Minibinder design against a head decoration protein from Aquaspirillaceae

This site on the Aquaspirillaceae head decoration protein mixes hydrophobic and aromatic side chains with polar and charged ones, many of them on loops. A binder has to cover the nonpolar surface while leaving the polar groups either a partner or access to water.

Target sequence: MTYKSQQNRIAFAGQISKAGESLARATGEQNVGTTPVVAGRFVALAAAGIKELSAVTDVLAGVVVRSPVQDSYSPDEYLSVGKIGHGDGIWVELEGAAARGDKVHVRAVAQAGKPAGKVLAAEVTDKTVPTDLYIINVAAGLAEIGRL

The starting minibinder had 63 residues and four strands: GEKIYKVLVLVIYKDGTEKTVEAPVVDNEFTLEEDPNAVLQIAFAYDKNGKPIEPPNHIIYDN

Computed backbone of the complex, before any changes:
């Protein structure tokens, strides 16, 4: 049984904006770290789940997808993590200025007022991980990102 | 496992629009109504305190 959404589009952290072939590969995960993770931020792969990014050597596991009732996931909580393939788009939290076409960097090491998992349009030495993703749009402190 | 109190389903369409629907829960089981126009549905099961009780279930469509 199908019905149409009546919701106006508003960009929000962790919102899937385009669902190509590969973004359908979102997976159910558990926060097995010691700190919360947040919708619209990248997370790191851990041995039995995901965790907050904390090092430039962490492997990016994907972006926390929004859920209907919460945007922050404490240790041991379950969440959806989206992987970004060709044709996919997702809105993520943005640190600083960015423009369409900028290469995405992910903050892996937090600094004061600059949480891990946000995206940036530029490298910060020893703090960010480069990606093959690009900025598609910017709105309200968020970036829509995708793979070319 | 744990007792299911509520199931919410995030339904995502090809153009990126979305909606949230509640799935019926009977006898600690829920029924997910498939949407043939969706590209992804994500089912979140919650306990009585509003906390997820298991990894969300994902249904992926070839649309």

All structures and binding outcomes here were predicted by computation, and none was measured. A script chose the mutations, and each mutant was built from and compared with the best design so far, called the reference. Residues belong to the binder unless identified as the target's.

The first mutant combined D15→T, in a loop whose backbone hydrogen-bonded to target R9, with Y46→F, where the strand 3 tyrosine lay against target V69. It was predicted to bind worse, and the starting design remained the reference. No reliable complex emerged, so the contacts could not show which mutation was costly.

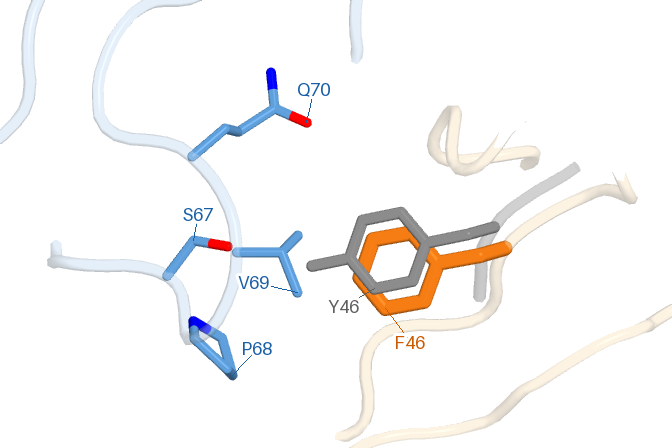
Y46→F near target P68 and V69, with the old side chain gray, the new one orange and target residues blue. Each close-up shows one of several predicted models, with close polar atoms joined by dashes; the description keeps to bonds found in a majority of the models.

The second mutant carried K6→R, D15→Y, E18→D and F44→W. K6 on strand 1 had no steady partner, D15 bonded to target R9, E18 on strand 2 formed a salt bridge with target R66, and F44 on strand 3 covered target S67, P68 and S80. The predicted effect was positive, and this became the reference. W44 and D18 kept their predecessors' partners, Y15 grazed target S17, and R6 remained unengaged. In the loops, the G16 backbone bonded to target Q15 and P56 gained target G28 and S80. The broader indole may have improved the fit, although no mutation was isolated.

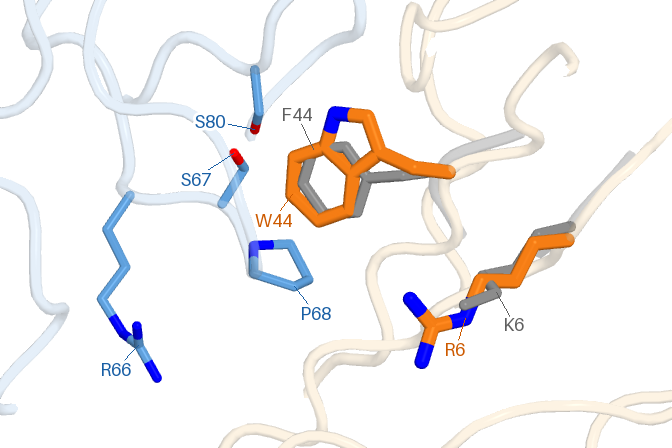
F44→W and K6→R, with target R66, S67, P68 and S80.

Next came I42→P and H58→N. I42 on strand 3 rested on target S80, while H58 on strand 4 touched target A26, T27 and S80 and hydrogen-bonded to that serine. The pair was predicted to weaken binding greatly and was dropped. The mutant could not be placed with confidence. Proline lacks a backbone amide hydrogen and may have disrupted its strand.

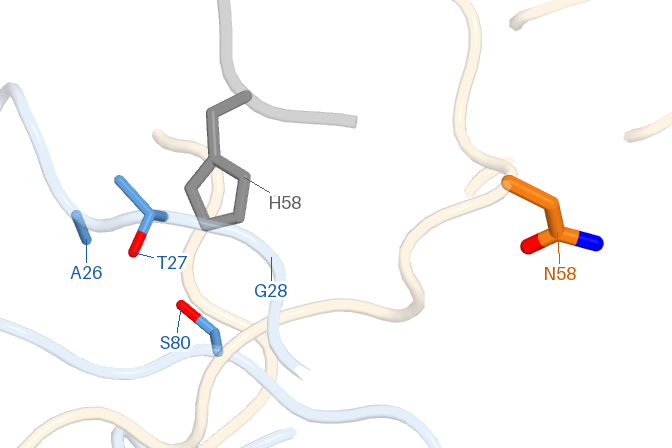
H58→N laid onto the reference pose, beside target A26, T27 and S80.

Another mutant joined T20→V, on strand 2 against target P68, with I60→V, on strand 4 against target A24 and R25. It was predicted to bind far better, and both mutations were carried forward. V20 touched target Y3 as well as P68, while V60 kept only target A24. L8 also reached target Y3, and R6 lay against target M1 and hydrogen-bonded to its backbone, although G16 lost its bond to target Q15. Replacing threonine's hydroxyl with a methyl plausibly completed a nonpolar surface for the target's N-terminus, but the contribution of V60 was not separated.

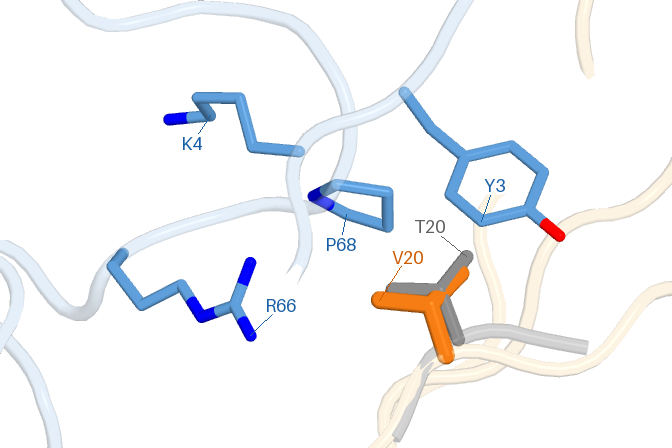
T20→V among target Y3, K4, R66 and P68.

R6→K, D18→E and W44→F then restored three original residues, alongside A23→V on strand 2. R6 had held target M1, D18 had bonded to target Q15 and R66, W44 had covered target S67, P68 and S80, and A23 had no steady contact. The combination was predicted to diminish binding, so the reference stood. E18 kept the salt bridge but not the hydrogen bond, and neither K6 nor V23 engaged steadily. F44 lost target S80, P56 lost target G28 and S80, and K14 lost a backbone bond to target A19. Arginine and tryptophan probably offered reach that their replacements lacked.

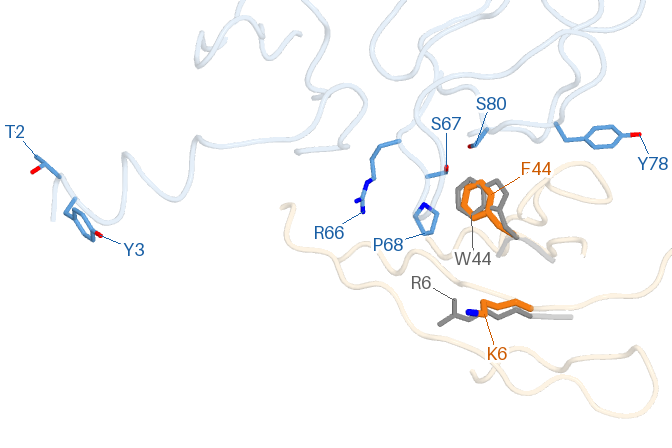
W44→F and R6→K, with target Y3, S67, P68 and S80.

V20→P altered the contact with target Y3 and P68, and the accompanying L40→V shortened a strand 3 residue touching target A24. The predicted effect was strongly negative, and neither was kept. There was no dependable pose to inspect, but proline could again have disturbed strand pairing.

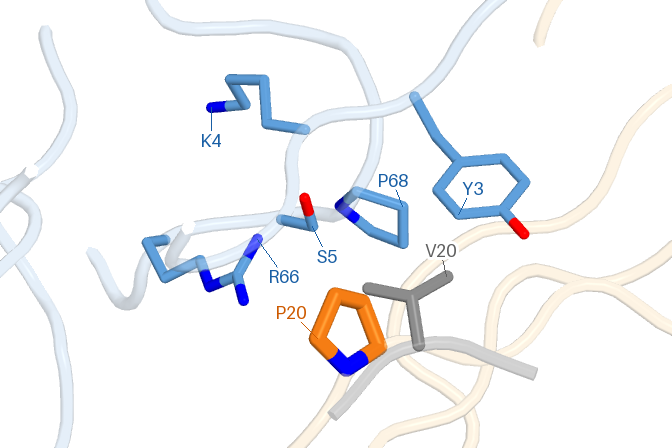
V20→P superimposed on the reference pose, near target Y3 and P68.

The following mutant paired D18→Q, at the partner of target Q15 and R66, with P52→V, in a loop resting on target Y78. It was predicted to bind far worse and was set aside. The binder shifted, with Q18 bonding to the backbone of target I16, V39 meeting target A19, and V52 only brushing target Q70 and Y78. R6 and L8 lost their holds on target M1 and Y3. Removing the negative charge may have released an anchor that set the binder's position.

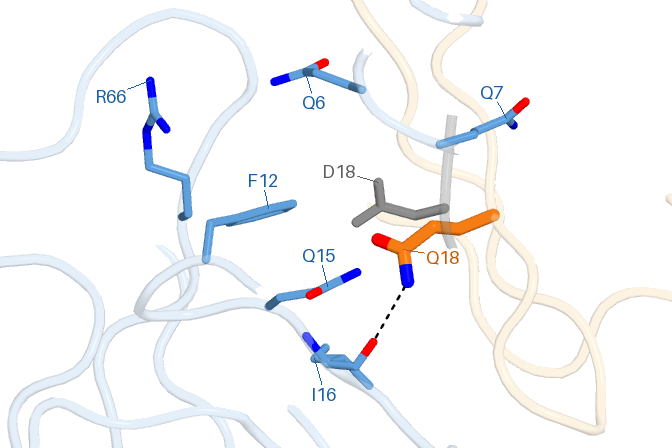
D18→Q with target Q15, I16 and R66.

D18→Q recurred with L8→Y, P52→L and P55→W. D18 had bonded to target Q15 and R66, L8 on strand 1 had touched target Y3 and P68, and both loop prolines had met target Y78, with P55 also reaching target G28. These mutations were predicted to diminish binding sharply and were discarded. No trustworthy pose resulted. Lost charge, crowding by larger rings and a looser loop were all possible causes.

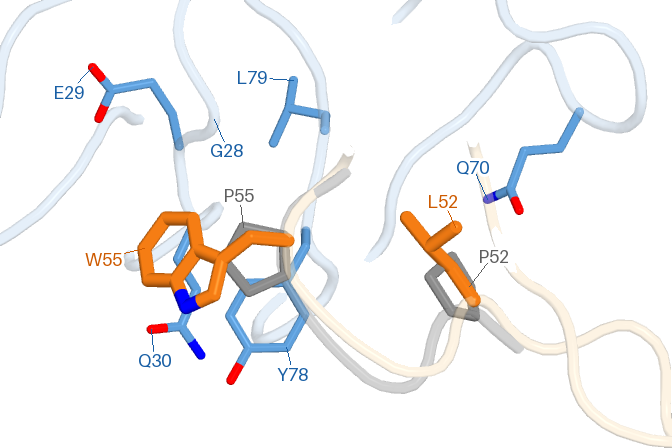
P55→W and P52→L near target G28, Q70 and Y78.

Two aromatic residues on strand 3 changed together: W44→F over target S67, P68 and S80, and Y46→F against target M1 and V69. The predicted effect was large and negative, leaving the reference in place. F44 lost target S80 and F46 lost target M1. Also gone were the hydrogen bond from R6 to target M1, the salt bridge from loop residue K51 to target E77, and the contact of P56 with target G28. Plain phenyl rings apparently could not replace the reach or polar groups of this pair.

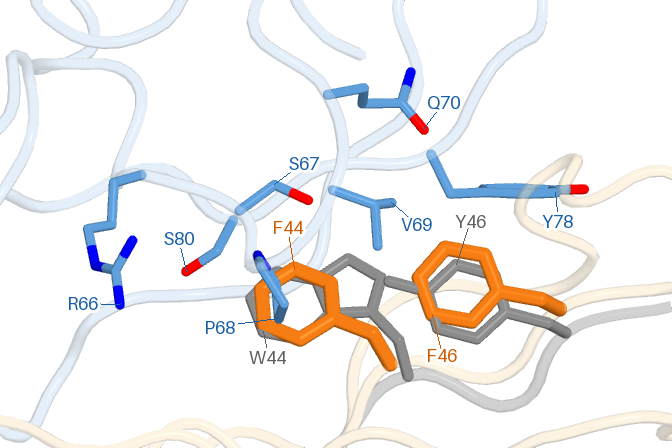
W44→F and Y46→F, with target S67, P68, V69 and S80.

P52→F and P56→H replaced two loop prolines, the first touching target Y78 and the second nestled among target G28, Y78, L79 and S80. Binding was predicted to weaken greatly, and the prolines stayed. The complex was too uncertain to interpret, though compact, rigid rings may have helped shape this loop to the target.

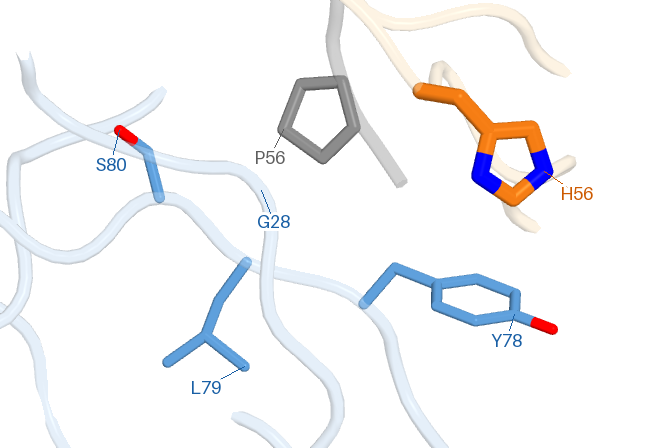
P56→H laid onto the reference pose, among target G28, Y78, L79 and S80.

In the loop between strands 1 and 2, K14→M came with G16→Q. K14 had paired backbone to backbone with target A19, and G16 had skimmed target I16 and S17. This mutant was predicted to bind much worse and was not retained. The M14 backbone bonded to target Q6, which Q16 grazed, while R6 and L8 lost target M1 and Y3. The loop may have depended on a conformation that glycine adopts easily.

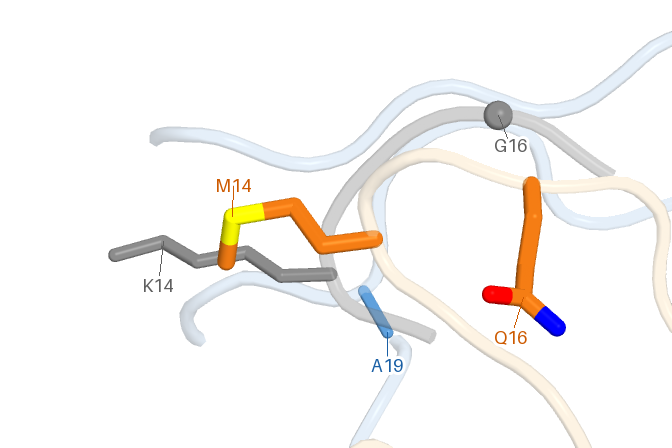
K14→M and G16→Q beside target A19.

D18→W replaced the partner of target Q15 and R66, while I53→V trimmed a loop residue in marginal contact with target Y78. Together they were predicted to weaken binding severely, and the reference was unchanged. W18 lay against target Y3 and F12, V53 remained marginal, and R6 and L8 again lost their N-terminal target contacts. The new aromatic packing seemingly did not repay the lost salt bridge and hydrogen bond.

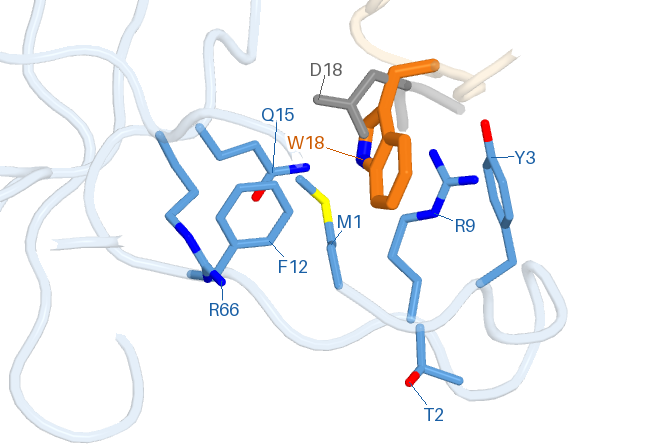
D18→W with target Y3, F12, Q15 and R66.

The next pair was L8→M, facing target Y3 and P68, and V60→W, facing target A24. Its predicted effect was strongly negative, so it was dropped. M8 kept both partners, and W60 spread across target L23, A24 and A26. However, the hydrogen bonds from R6 to target M1 and D18 to target Q15 disappeared, as did the contact of L40 with target A24. Bulk at one edge may have unsettled the fit elsewhere.

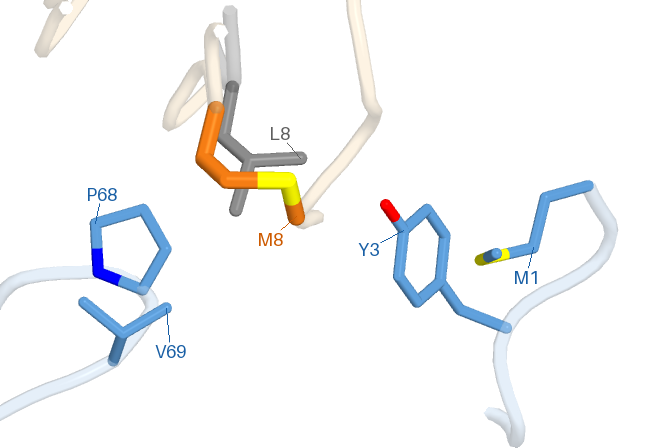
L8→M among target M1, Y3, P68 and V69.

L40→G removed a side chain resting on target A24, and I53→K put a charge where isoleucine had grazed target Y78. The mutations were predicted to boost binding and entered the reference. G40 only brushed target L23, and K53 stayed peripheral. I12, I42 and V60, however, all closed around target L23, with I12 leaving target I16 and I42 leaving target S80. Removing leucine may have made room for this hydrophobic cluster, while lysine may have suited an exposed position.

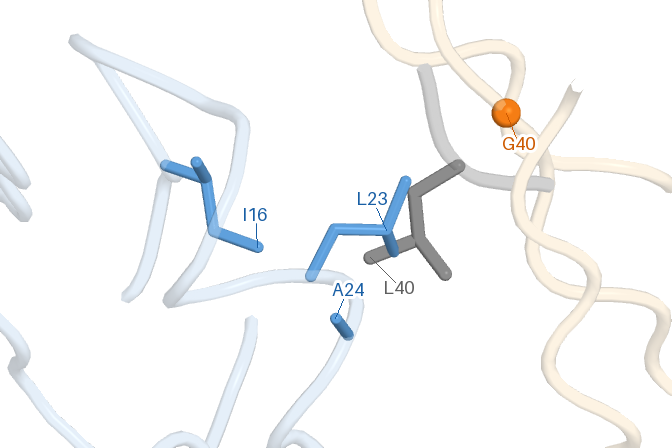
L40→G near target I16, L23 and A24.

I12→T, at the strand 1 contact with target L23, was then combined with H58→N, at the contact with target A26, T27 and S80. The mutant was predicted to bind far worse and was rejected. T12 touched target I16 instead, and N58 bonded to the backbone of target R25 and A26. L8 gained target M1, but I42 lost target L23 and D18 lost its hydrogen bond to target Q15. A smaller, polar residue at position 12 plausibly broke up the cluster, though N58 could have contributed.

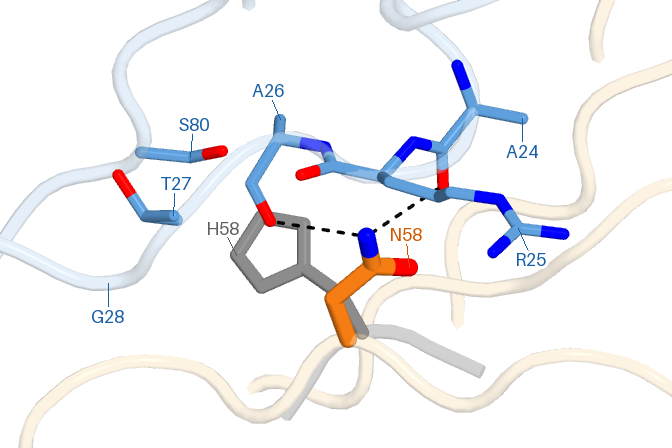
H58→N with target R25, A26, T27 and S80.

A further mutant carried L8→V, D18→G, Q41→M and K53→I. L8 had touched target Y3 and P68, and D18 had bonded to target Q15 and R66. Q41 on strand 3 and K53 had only skimmed target L23 and Y78, respectively. The predicted effect was heavily negative, and none was kept. With no credible pose the cause stayed open, although every mutant that gave up D18 had fared worse.

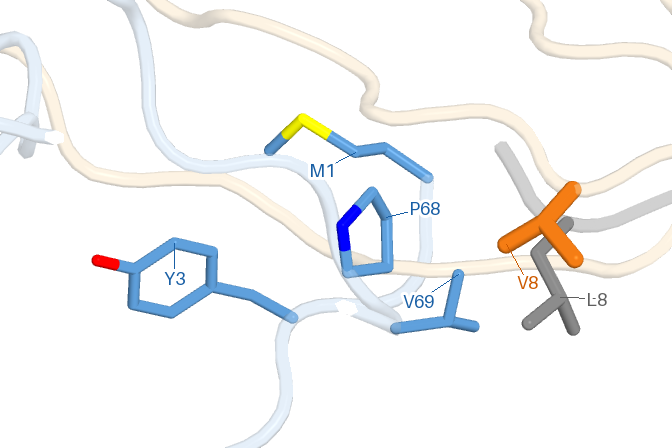
L8→V beside target M1, Y3, P68 and V69.

N37→T changed a loop residue with no steady partner, and H58→S shortened the side chain that met target A26, T27 and S80. Predicted binding was about the same, and the reference was retained. T37 remained unengaged, while S58 touched target R25 and bonded to the backbone of target A26. I12 gained target I16 and V60 gained target R25, but I12 and I42 lost target L23 and P56 lost target G28. These exchanges may have balanced, suggesting that neither the histidine nor the full cluster was indispensable.

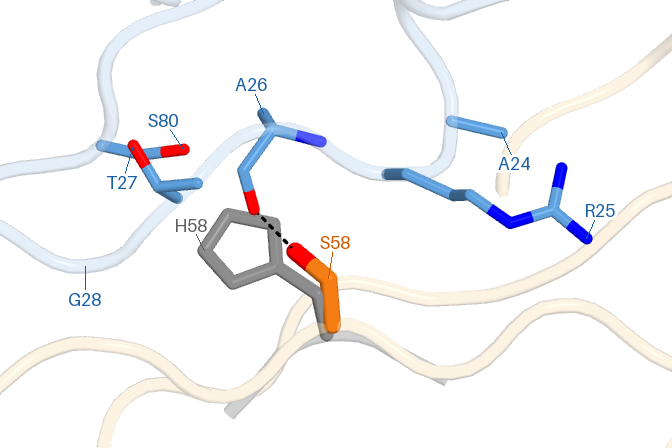
H58→S with target R25, A26, T27 and S80.

The best design overall carried K6→R, D15→Y, E18→D, T20→V, L40→G, F44→W, I53→K and I60→V, and was predicted to bind far better than the starting design.

Final sequence: GEKIYRVLVLVIYKYGTDKVVEAPVVDNEFTLEEDPNAVGQIAWAYDKNGKPKEPPNHIVYDN

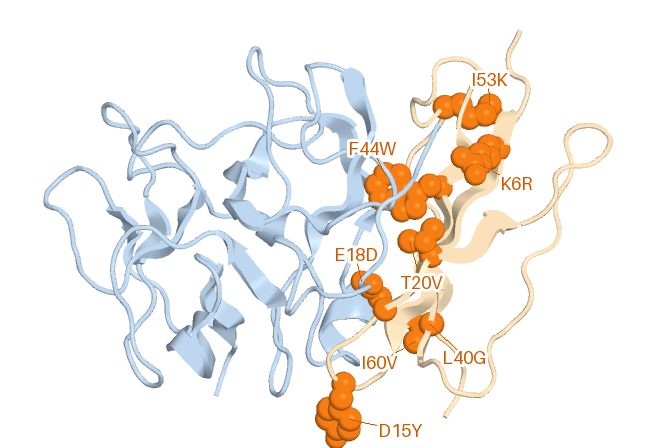
The whole final complex, with the target pale blue, the binder pale orange and side chains that differ from the start as orange spheres.

Because mutations always came in groups, the preferences at single positions were inferred. The predictions favored compact aliphatic residues, L8 and V20, against target Y3 and P68, with R6 and Y46 holding target M1. They favored a short acid at position 18 for target R66 and Q15, and tryptophan at 44 across target S67, P68, Y73, L79 and S80. Around these, P55 and P56 fitted against target G28 and Y78, K51 paired with target E77, and the backbones of K14 and G16 bonded to target A19 and S17. Near target L23, the preferred arrangement was I12, I42 and V60 with glycine leaving space at 40, while position 58 accepted histidine or serine as a hydrogen-bonding residue. The predictions disfavored mutants that put proline into strands, replaced the loop prolines or G16, removed the acid at 18, reduced W44 to phenylalanine, or added large aromatic rings at 8 or 60.